Researcher: This site on a monooxygenase from Actinomycetota mixes acidic side chains and exposed backbone with a few greasy patches. How does a helical minibinder cover those patches while satisfying the polar groups around them?

The target sequence is MERLTPDAFRDVLGHFASGVTVVAALDEDTGEPVGLACQSFASLSLEPPLVLLCVAKSSTSWPRVRRAGRFGVSILADDQRAVCAAVGRSGPDKFRDVRWEPTGGGAVRVEGALATVDCELYAVHEAGDHWIVTARVLAVTARDGGNPLLYFRSAYATGEFT

The starting binder, 71 residues long, is GEEEEIKRLKKEIVGLTKEAIKEAKRKGFSEEMLDYLRQVLREVPTASLDELRKMKKIMAYLLGYVKKDPR

Predicted complex (target, then binder):
């Protein structure tokens, strides 16, 4: 019997495969794109249409995205691991080598993403070391074809989907 | 005062945005990008001073982004 440690927690929970997203907006103070990589993303409600995401309280990008109030969620394709790495880094100018476009109200989407979700902040709830963020979905798009970037057992993965 | 700043910002934003449209068309940016830029032009006449200050910062950055894109 293994006692609960942070490593055991992450190891066991990492067996639940997820997609990978970029959550991004235009910063109101600088005009630049700001954002974070996020794997804790789910649909929540059909009426009203809501999604949720979980964001670490330590994120320095989240306060800037939250302040914007409108943001895009880009569900990454399997060839976008480099985008995930760039946006997941700490520090300035994370979007320098990322192709992106504004959508509406200050939301930002990543070019080439498998799908995108345009969001308006709905509520933020405290939950331990993370925020539970819910957002109203204003628009959705998906490209034809393509495969997702996956996160499984603390590693990026790809697969064949037929 | 505030009325003069609003007038100046509106002129600056329209100029930046029209240049961004020209550059985005020349470089073949998406219709989504062009629609965003056109919407900025539609919003300028009724935007508040605070909105205009934010729009100016966004448009200055976005014009630079469009011009630097190698496509």
């Amino acid at each position: 019997m293994e006692r609960l440690t942070p490593d055991a927690f992450r190891d066991v929970l990492g067996h639940f495969a997820s997609g990978v997203t970029v959550v991004a907006a235009l910063d109101e103070d600088t005009g630049e794109p700001v954002g974070l990589a996020c794997q804790s993303f789910a649909s929540l409600s059909l009426e009203p249409p809501l999604v949720l995401l979980c964001v670490a309280k330590s994120s320095t990008s989240w306060p800037r995205v939250r302040r914007a109030g409108r943001f895009g969620v880009s569900i990454l394709a399997d060839d976008q691991r480099a985008v995930c790495a760039a946006v997941g880094r700490s520090g300035p100018d994370k979007f320098r080598d990322v192709r992106w476009e504004p959508t509406g109200g200050g939301a930002v989407r990543v070019e080439g993403a498998l799908a995108t979700v345009d969001c308006e902040l709905y509520a933020v709830h405290e939950a331990g070391d993370h925020w539970i963020v819910t957002a109203r979905v204003l628009a959705v798009t998906a490209r034809d074809g393509g495969n997702p970037l996956l996160y499984f057992r603390s590693a990026y993965a790809t697969g064949e989907f037929t | 005062g505030e009325e003069e700043e609003i007038k100046r910002l509106k002129k600056e934003i329209v100029g930046l945005t029209k240049e961004a449209i020209k550059e985005a068309k020349r470089k073949g940016f998406s219709e989504e990008m062009l629609d965003y830029l056109r919407q900025v032009l539609r919003e300028v006449p009724t935007a508040s001073l605070d909105e205009l200050r934010k729009m100016k910062k966004i448009m200055a950055y976005l014009l630079g982004y469009v011009k630097k894109d190698p496509r």

Modeller: All the structures and outcomes here are computed predictions, not measurements. The binder's third helix lies along the target's L26 to P33 stretch and reaches its W100, while the second helix meets the target's E101, P102 and R109. Each design mutates the parent, the best binder so far, and is compared with it.

Researcher: What happens with K54R, K57V and Y65W in the third helix?

Modeller: That design ranks far worse. Binder R54 still touches target E28 but lacks the lysine's salt bridge. V57 rests on target T30 and cannot donate the lysine's hydrogen bond to the backbone of target D29. W65 stays against target W100 but loses the tyrosine's hydrogen bond to its backbone. Any of these polar losses could contribute.

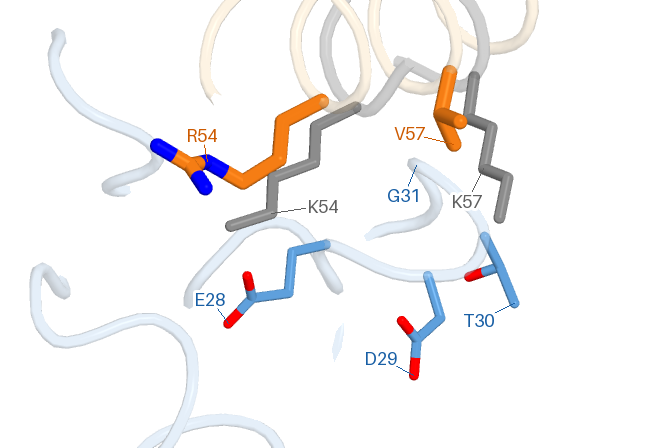
Binder mutations K57V and K54R beside target E28, D29 and T30, with old side chains gray, new ones orange and target residues blue. In every panel, a dashed line is a polar contact in that particular model; some don't hold up in repeat predictions, and the text doesn't count them.

Researcher: And K54N with L62M?

Modeller: It scores far below the parent. Asparagine has no charge to pair with target E28, and methionine puts a more flexible chain where leucine sits against target W100 and P102. No reliable bound structure emerges, so the cause is uncertain.

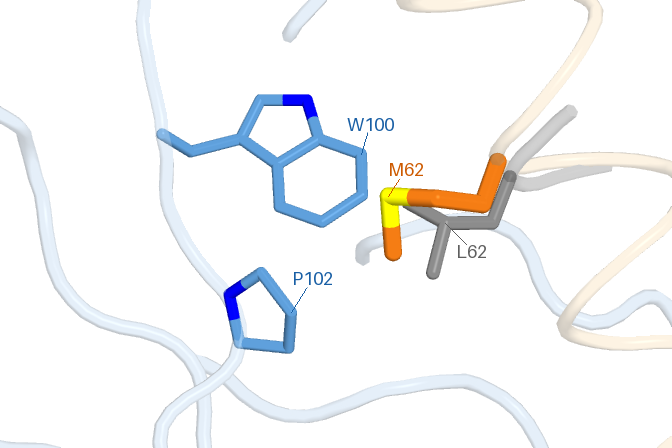
Binder mutation L62M with target W100 and P102.

Researcher: How about M33F in the second helix, together with K57R?

Modeller: The pair ranks worse. Binder F33 lies against target E101 and P102, as methionine does. R57 keeps the hydrogen bond to the backbone of target D29 and adds one to that of E28. These contacts don't explain the drop.

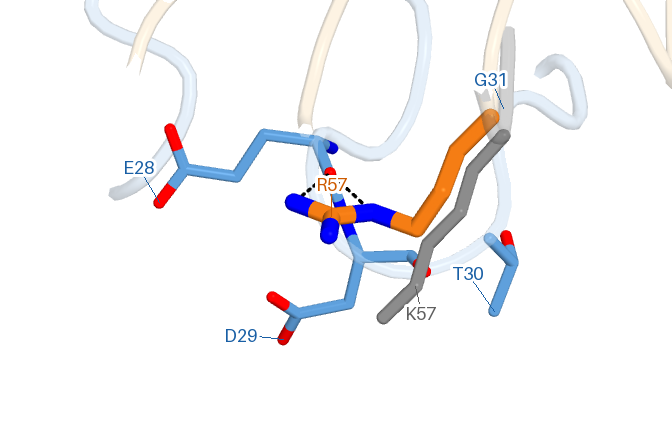
Binder mutation K57R near target E28, D29 and T30.

Researcher: What about E32D and Y65Q?

Modeller: They are predicted to diminish binding greatly, and the binder's placement becomes uncertain. The binder's E32 forms a salt bridge with target R109, which the shorter aspartate may struggle to reach. Glutamine at 65 can hydrogen bond, but has no ring to lay against target W100.

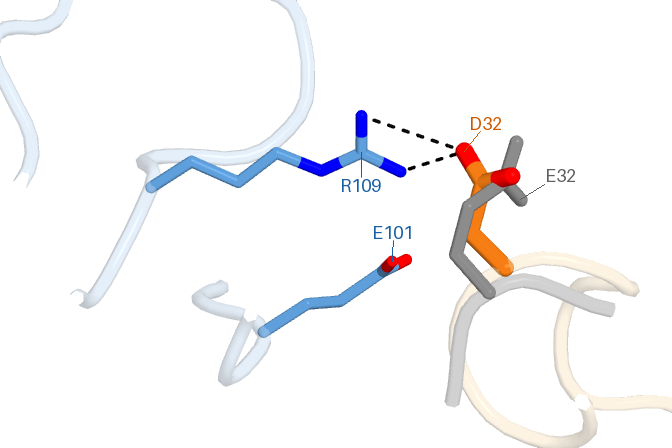
Binder mutation E32D with target E101 and R109.

Researcher: Suppose we combine A24V, K57R and Y61F.

Modeller: That scores about level with the parent, which stays. Binder V24, in the first helix, is away from the target, like the alanine. R57 again bonds to the backbone of target E28 and D29. F61 covers target G31, E32, P33 and W100 just as tyrosine does, suggesting that the ring matters more here than the hydroxyl.

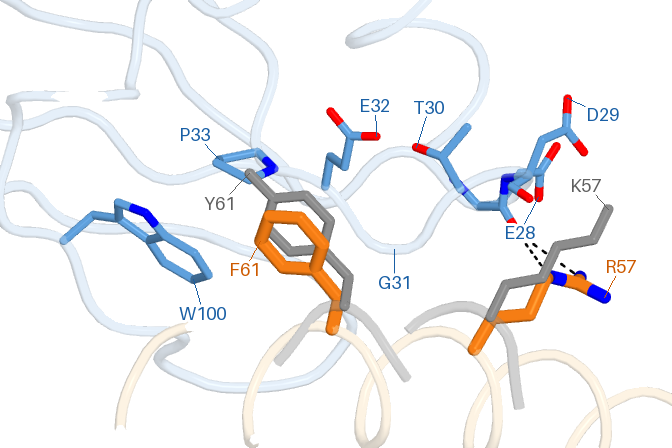
Binder mutations Y61F and K57R along target E28 to P33 and W100.

Researcher: And K54H, K57S and Y61N?

Modeller: The design ranks far worse, with no dependable docked structure. Histidine is mostly neutral, making it a poor partner for target E28. Serine is probably too short to reach the backbone of target D29, and asparagine lacks the broad face that lies across target G31 to P33. Their effects can't be separated.

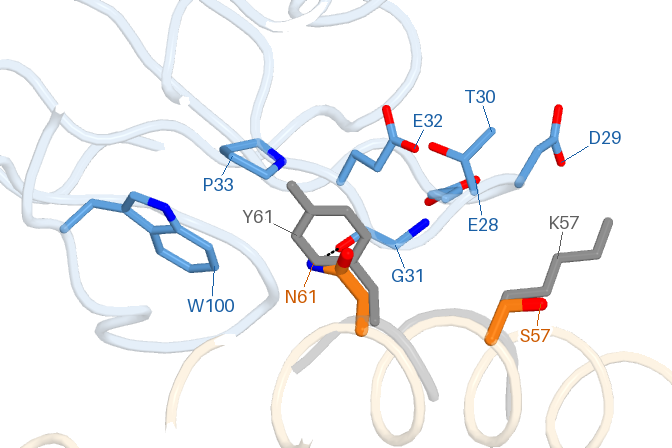
Binder mutations Y61N and K57S near target D29, G31, P33 and W100.

Researcher: What do Y61K and Y65V do?

Modeller: They put the design far below the parent. Both tyrosines contact target W100, and neither a flexible lysine nor a small valine offers a comparable flat surface. That is chemical inference, since the prediction settles on no clear arrangement.

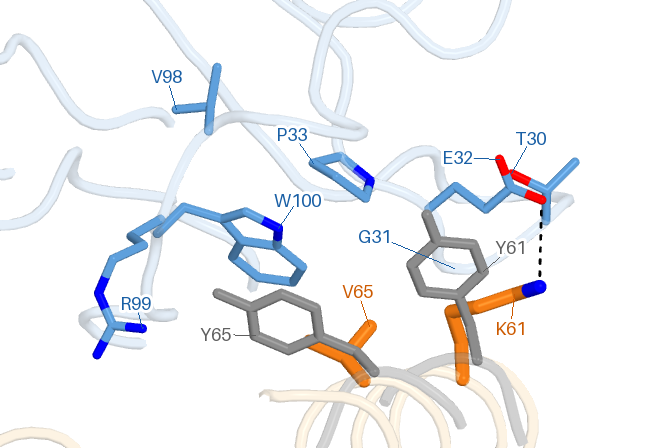
Binder mutations Y61K and Y65V around target G31, P33 and W100.

Researcher: How does Y65F fare with D69S, in the binder's tail?

Modeller: It ranks far worse. Binder F65 still lies against target W100 but has no hydroxyl to bond to its backbone. D69 only grazes target R99, and serine loses that contact. The missing hydrogen bond is the likelier cause, though removing an acid near an arginine may also count.

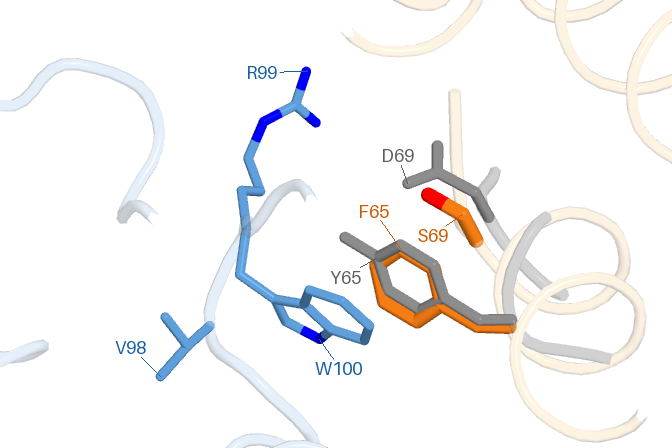
Binder mutations Y65F and D69S beside target V98, R99 and W100.

Researcher: What about Y36I with Y65W?

Modeller: Predicted binding is greatly diminished, and no trustworthy complex forms. In the parent, binder Y36 rests on target P102, and aromatic rings pair well with proline in a way isoleucine cannot copy. Tryptophan at 65 again removes the hydroxyl that bonds to target W100. Either mutation could be responsible.

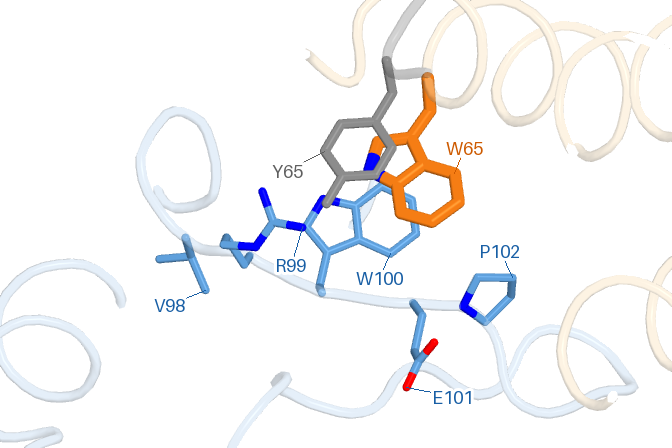
Binder mutation Y65W near target R99, W100 and P102.

Researcher: And M33F, I58K and M59R?

Modeller: That ranks about the same, so the parent is kept. Binder I58 touches target L26 and G31, whereas K58 lies against T30 and G31 and bonds to the backbone of E28. F33 keeps the methionine's contacts, and position 59 stays clear of the target. Binder F29 and S30 gain contacts with target E101, but K54 loses its salt bridge to target E28, so gains and losses may cancel.

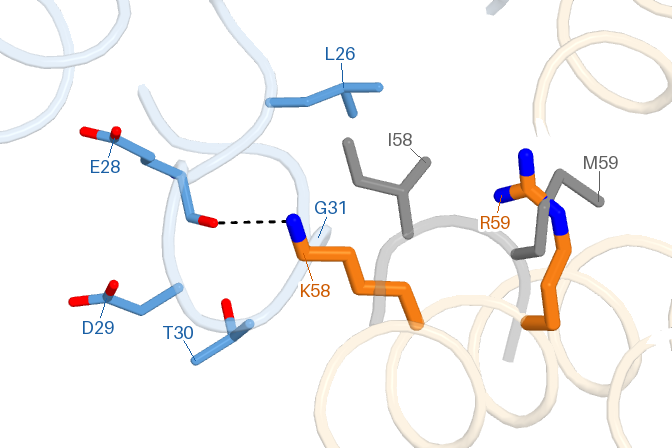
Binder mutations I58K and M59R near target L26, E28, T30 and G31.

Researcher: What happens with E32N and Y61K?

Modeller: The design scores far below the parent. Neutral N32 loses the salt bridge and only brushes target R109 and E101. Binder K61 still meets target G31 and E32 but no longer covers P33 or W100. Both an ion pair and a nonpolar contact surface go, and either could matter.

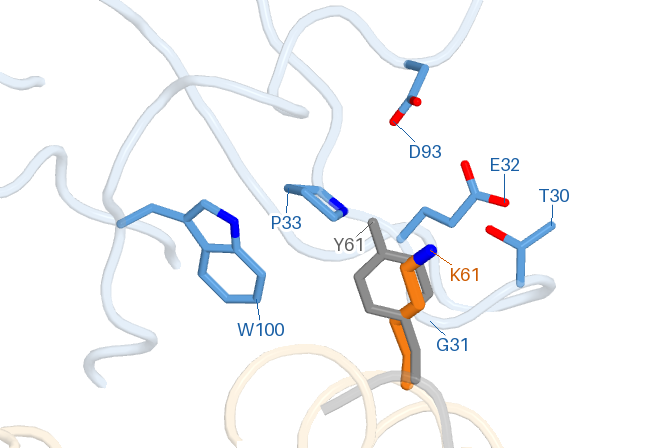
Binder mutation Y61K with target G31, E32, P33 and W100.

Researcher: How about K54Y, K57V and I58S?

Modeller: That ranks worse. Binder Y54 touches target E28 without a salt bridge, V57 trades the backbone bond at target D29 for contact with T30, and the small S58 hardly reaches target L26 or G31. This helix plausibly suffers from having less positive charge and less bulk facing the acidic turn.

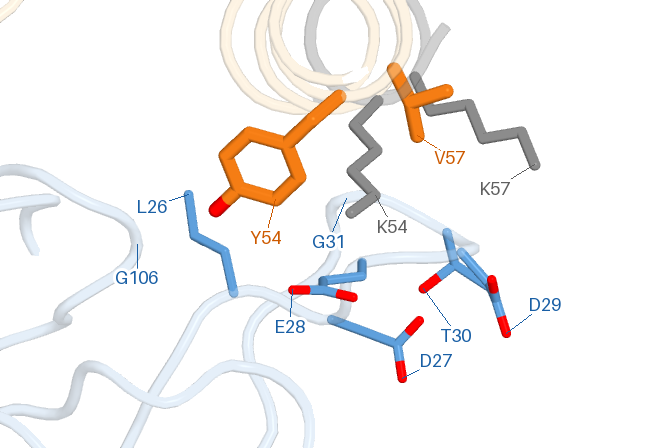
Binder mutations K54Y and K57V beside target E28, D29 and T30.

Researcher: And A24V with I58K?

Modeller: This scores above the parent and replaces it. Binder K58 keeps the isoleucine's contacts with target L26 and G31 and adds a salt bridge to E28, while K54 now keeps its own. Lysine suits a spot where a carbon chain can lie on a nonpolar surface and deliver its charge to a nearby acid. V24 still makes no lasting target contact, so K58 is the likelier contributor, though it isn't tested alone.

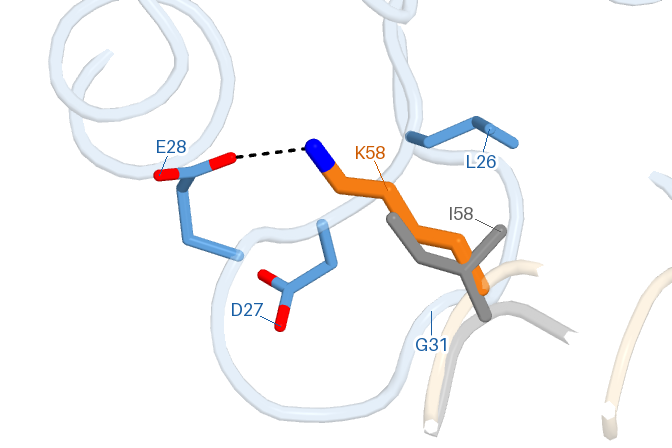
Binder mutation I58K with target L26, E28 and G31.

Researcher: What do Q39E and L62T do to that parent?

Modeller: They are predicted to boost binding, and both are carried forward. Binder Q39 has no consistent target contact, but E39 hydrogen bonds to the backbone of target G105, and a carboxylate is a good acceptor for an exposed amide. T62 gives up the leucine's packing against target W100 and P102, only skimming L26 and P102. Meanwhile, binder Y36 picks up target G104. The new bond may outweigh the lost packing, or the smaller residue may let the helices settle differently.

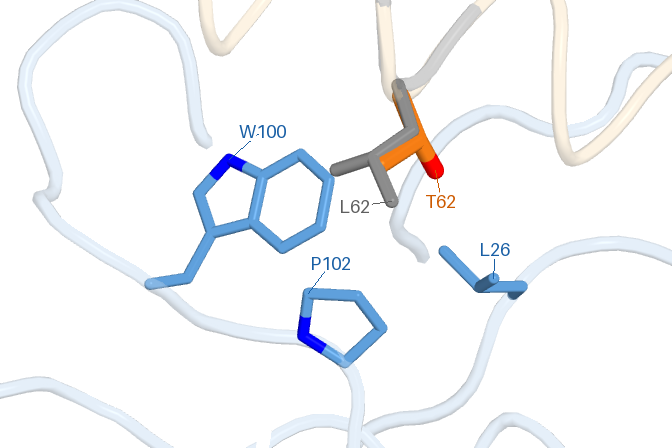
Binder mutation L62T near target L26, W100 and P102.

Researcher: What about A20L, D35N and D50E?

Modeller: The design ranks better and becomes the parent. None of these binder positions holds a target contact before or after. Elsewhere, binder Y36 gains target G105, K57 gains T30 and T62 settles onto P102, while binder E32 packs less against target R109. An indirect effect on how the helices sit is possible, but the contacts don't establish why it improves.

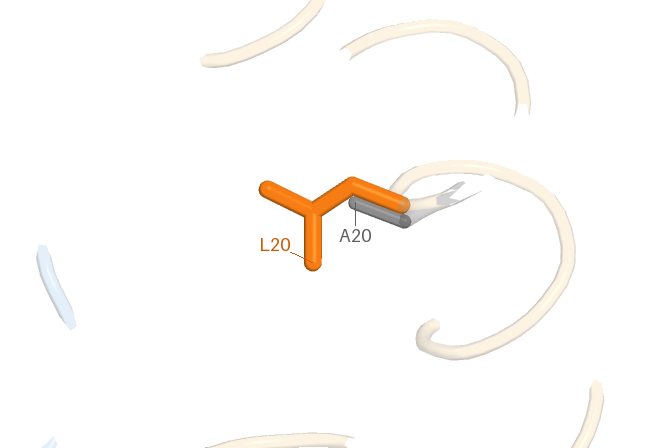
Binder mutation A20L, with no target residue close enough to be drawn.

Researcher: And K58R, T62S and R71D?

Modeller: That scores far below the parent. Binder R58 touches target L26 but loses G31 and the salt bridge to E28, so keeping the charge doesn't preserve the interaction. S62, a methyl group smaller, makes only faint contact with target P102 and W100. D71 removes the arginine's likely repulsion from target R99, but also its salt bridge to E111. Binder Y36 also slips off target G105 and G106. No single mutation can be blamed.

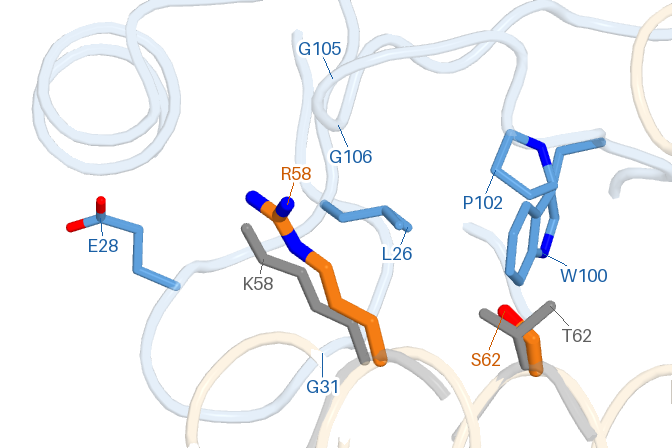
Binder mutations K58R and T62S near target L26, E28, G31 and P102.

Researcher: Which design comes out best overall?

Modeller: The one carrying A20L, A24V, D35N, Q39E, D50E, I58K and L62T. It ranks far better than the start, and its interface is predicted with confidence.

Its sequence is GEEEEIKRLKKEIVGLTKELIKEVKRKGFSEEMLNYLREVLREVPTASLEELRKMKKKMAYTLGYVKKDPR

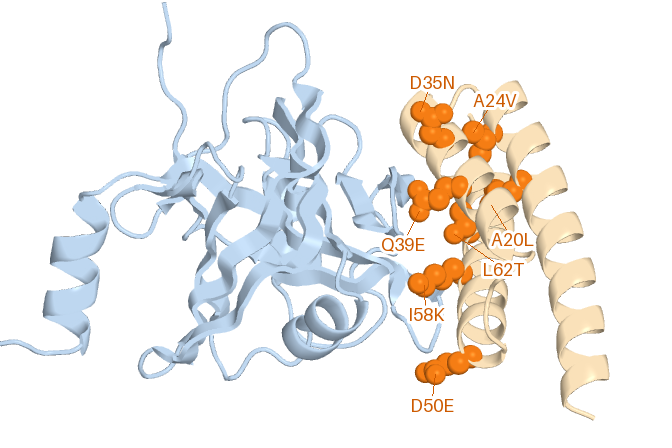
The final complex, with the target pale blue, the binder pale orange and side chains that differ from the start as orange spheres.

Researcher: So what does this target want from a binder?

Modeller: The predictions favor aromatic rings on its nonpolar patches, edged by well-placed polar groups. Binder position 61 suits tyrosine, or apparently phenylalanine, across target G31 to P33 and W100. Position 65 suits tyrosine, which both packs against target W100 and bonds to its backbone. Binder Y36 covers target L26 and P102 to G106, while M33 and T62 also meet P102.

At the acidic turn, they favor binder lysines at 54 and 58 for target E28, and a long hydrogen-bond donor at 57 for the backbone of target D29. Elsewhere, the best design pairs binder E32 with target R109, E39 with the backbone of target G105, D69 with target R99 and R71 with target E111.

They disfavor losing the ring at 61, replacing Y65, neutralizing the lysines facing the turn, and shortening or neutralizing binder E32. Even a swap that preserves charge can lose a salt bridge. Because the mutations come in groups, each preference remains an inference.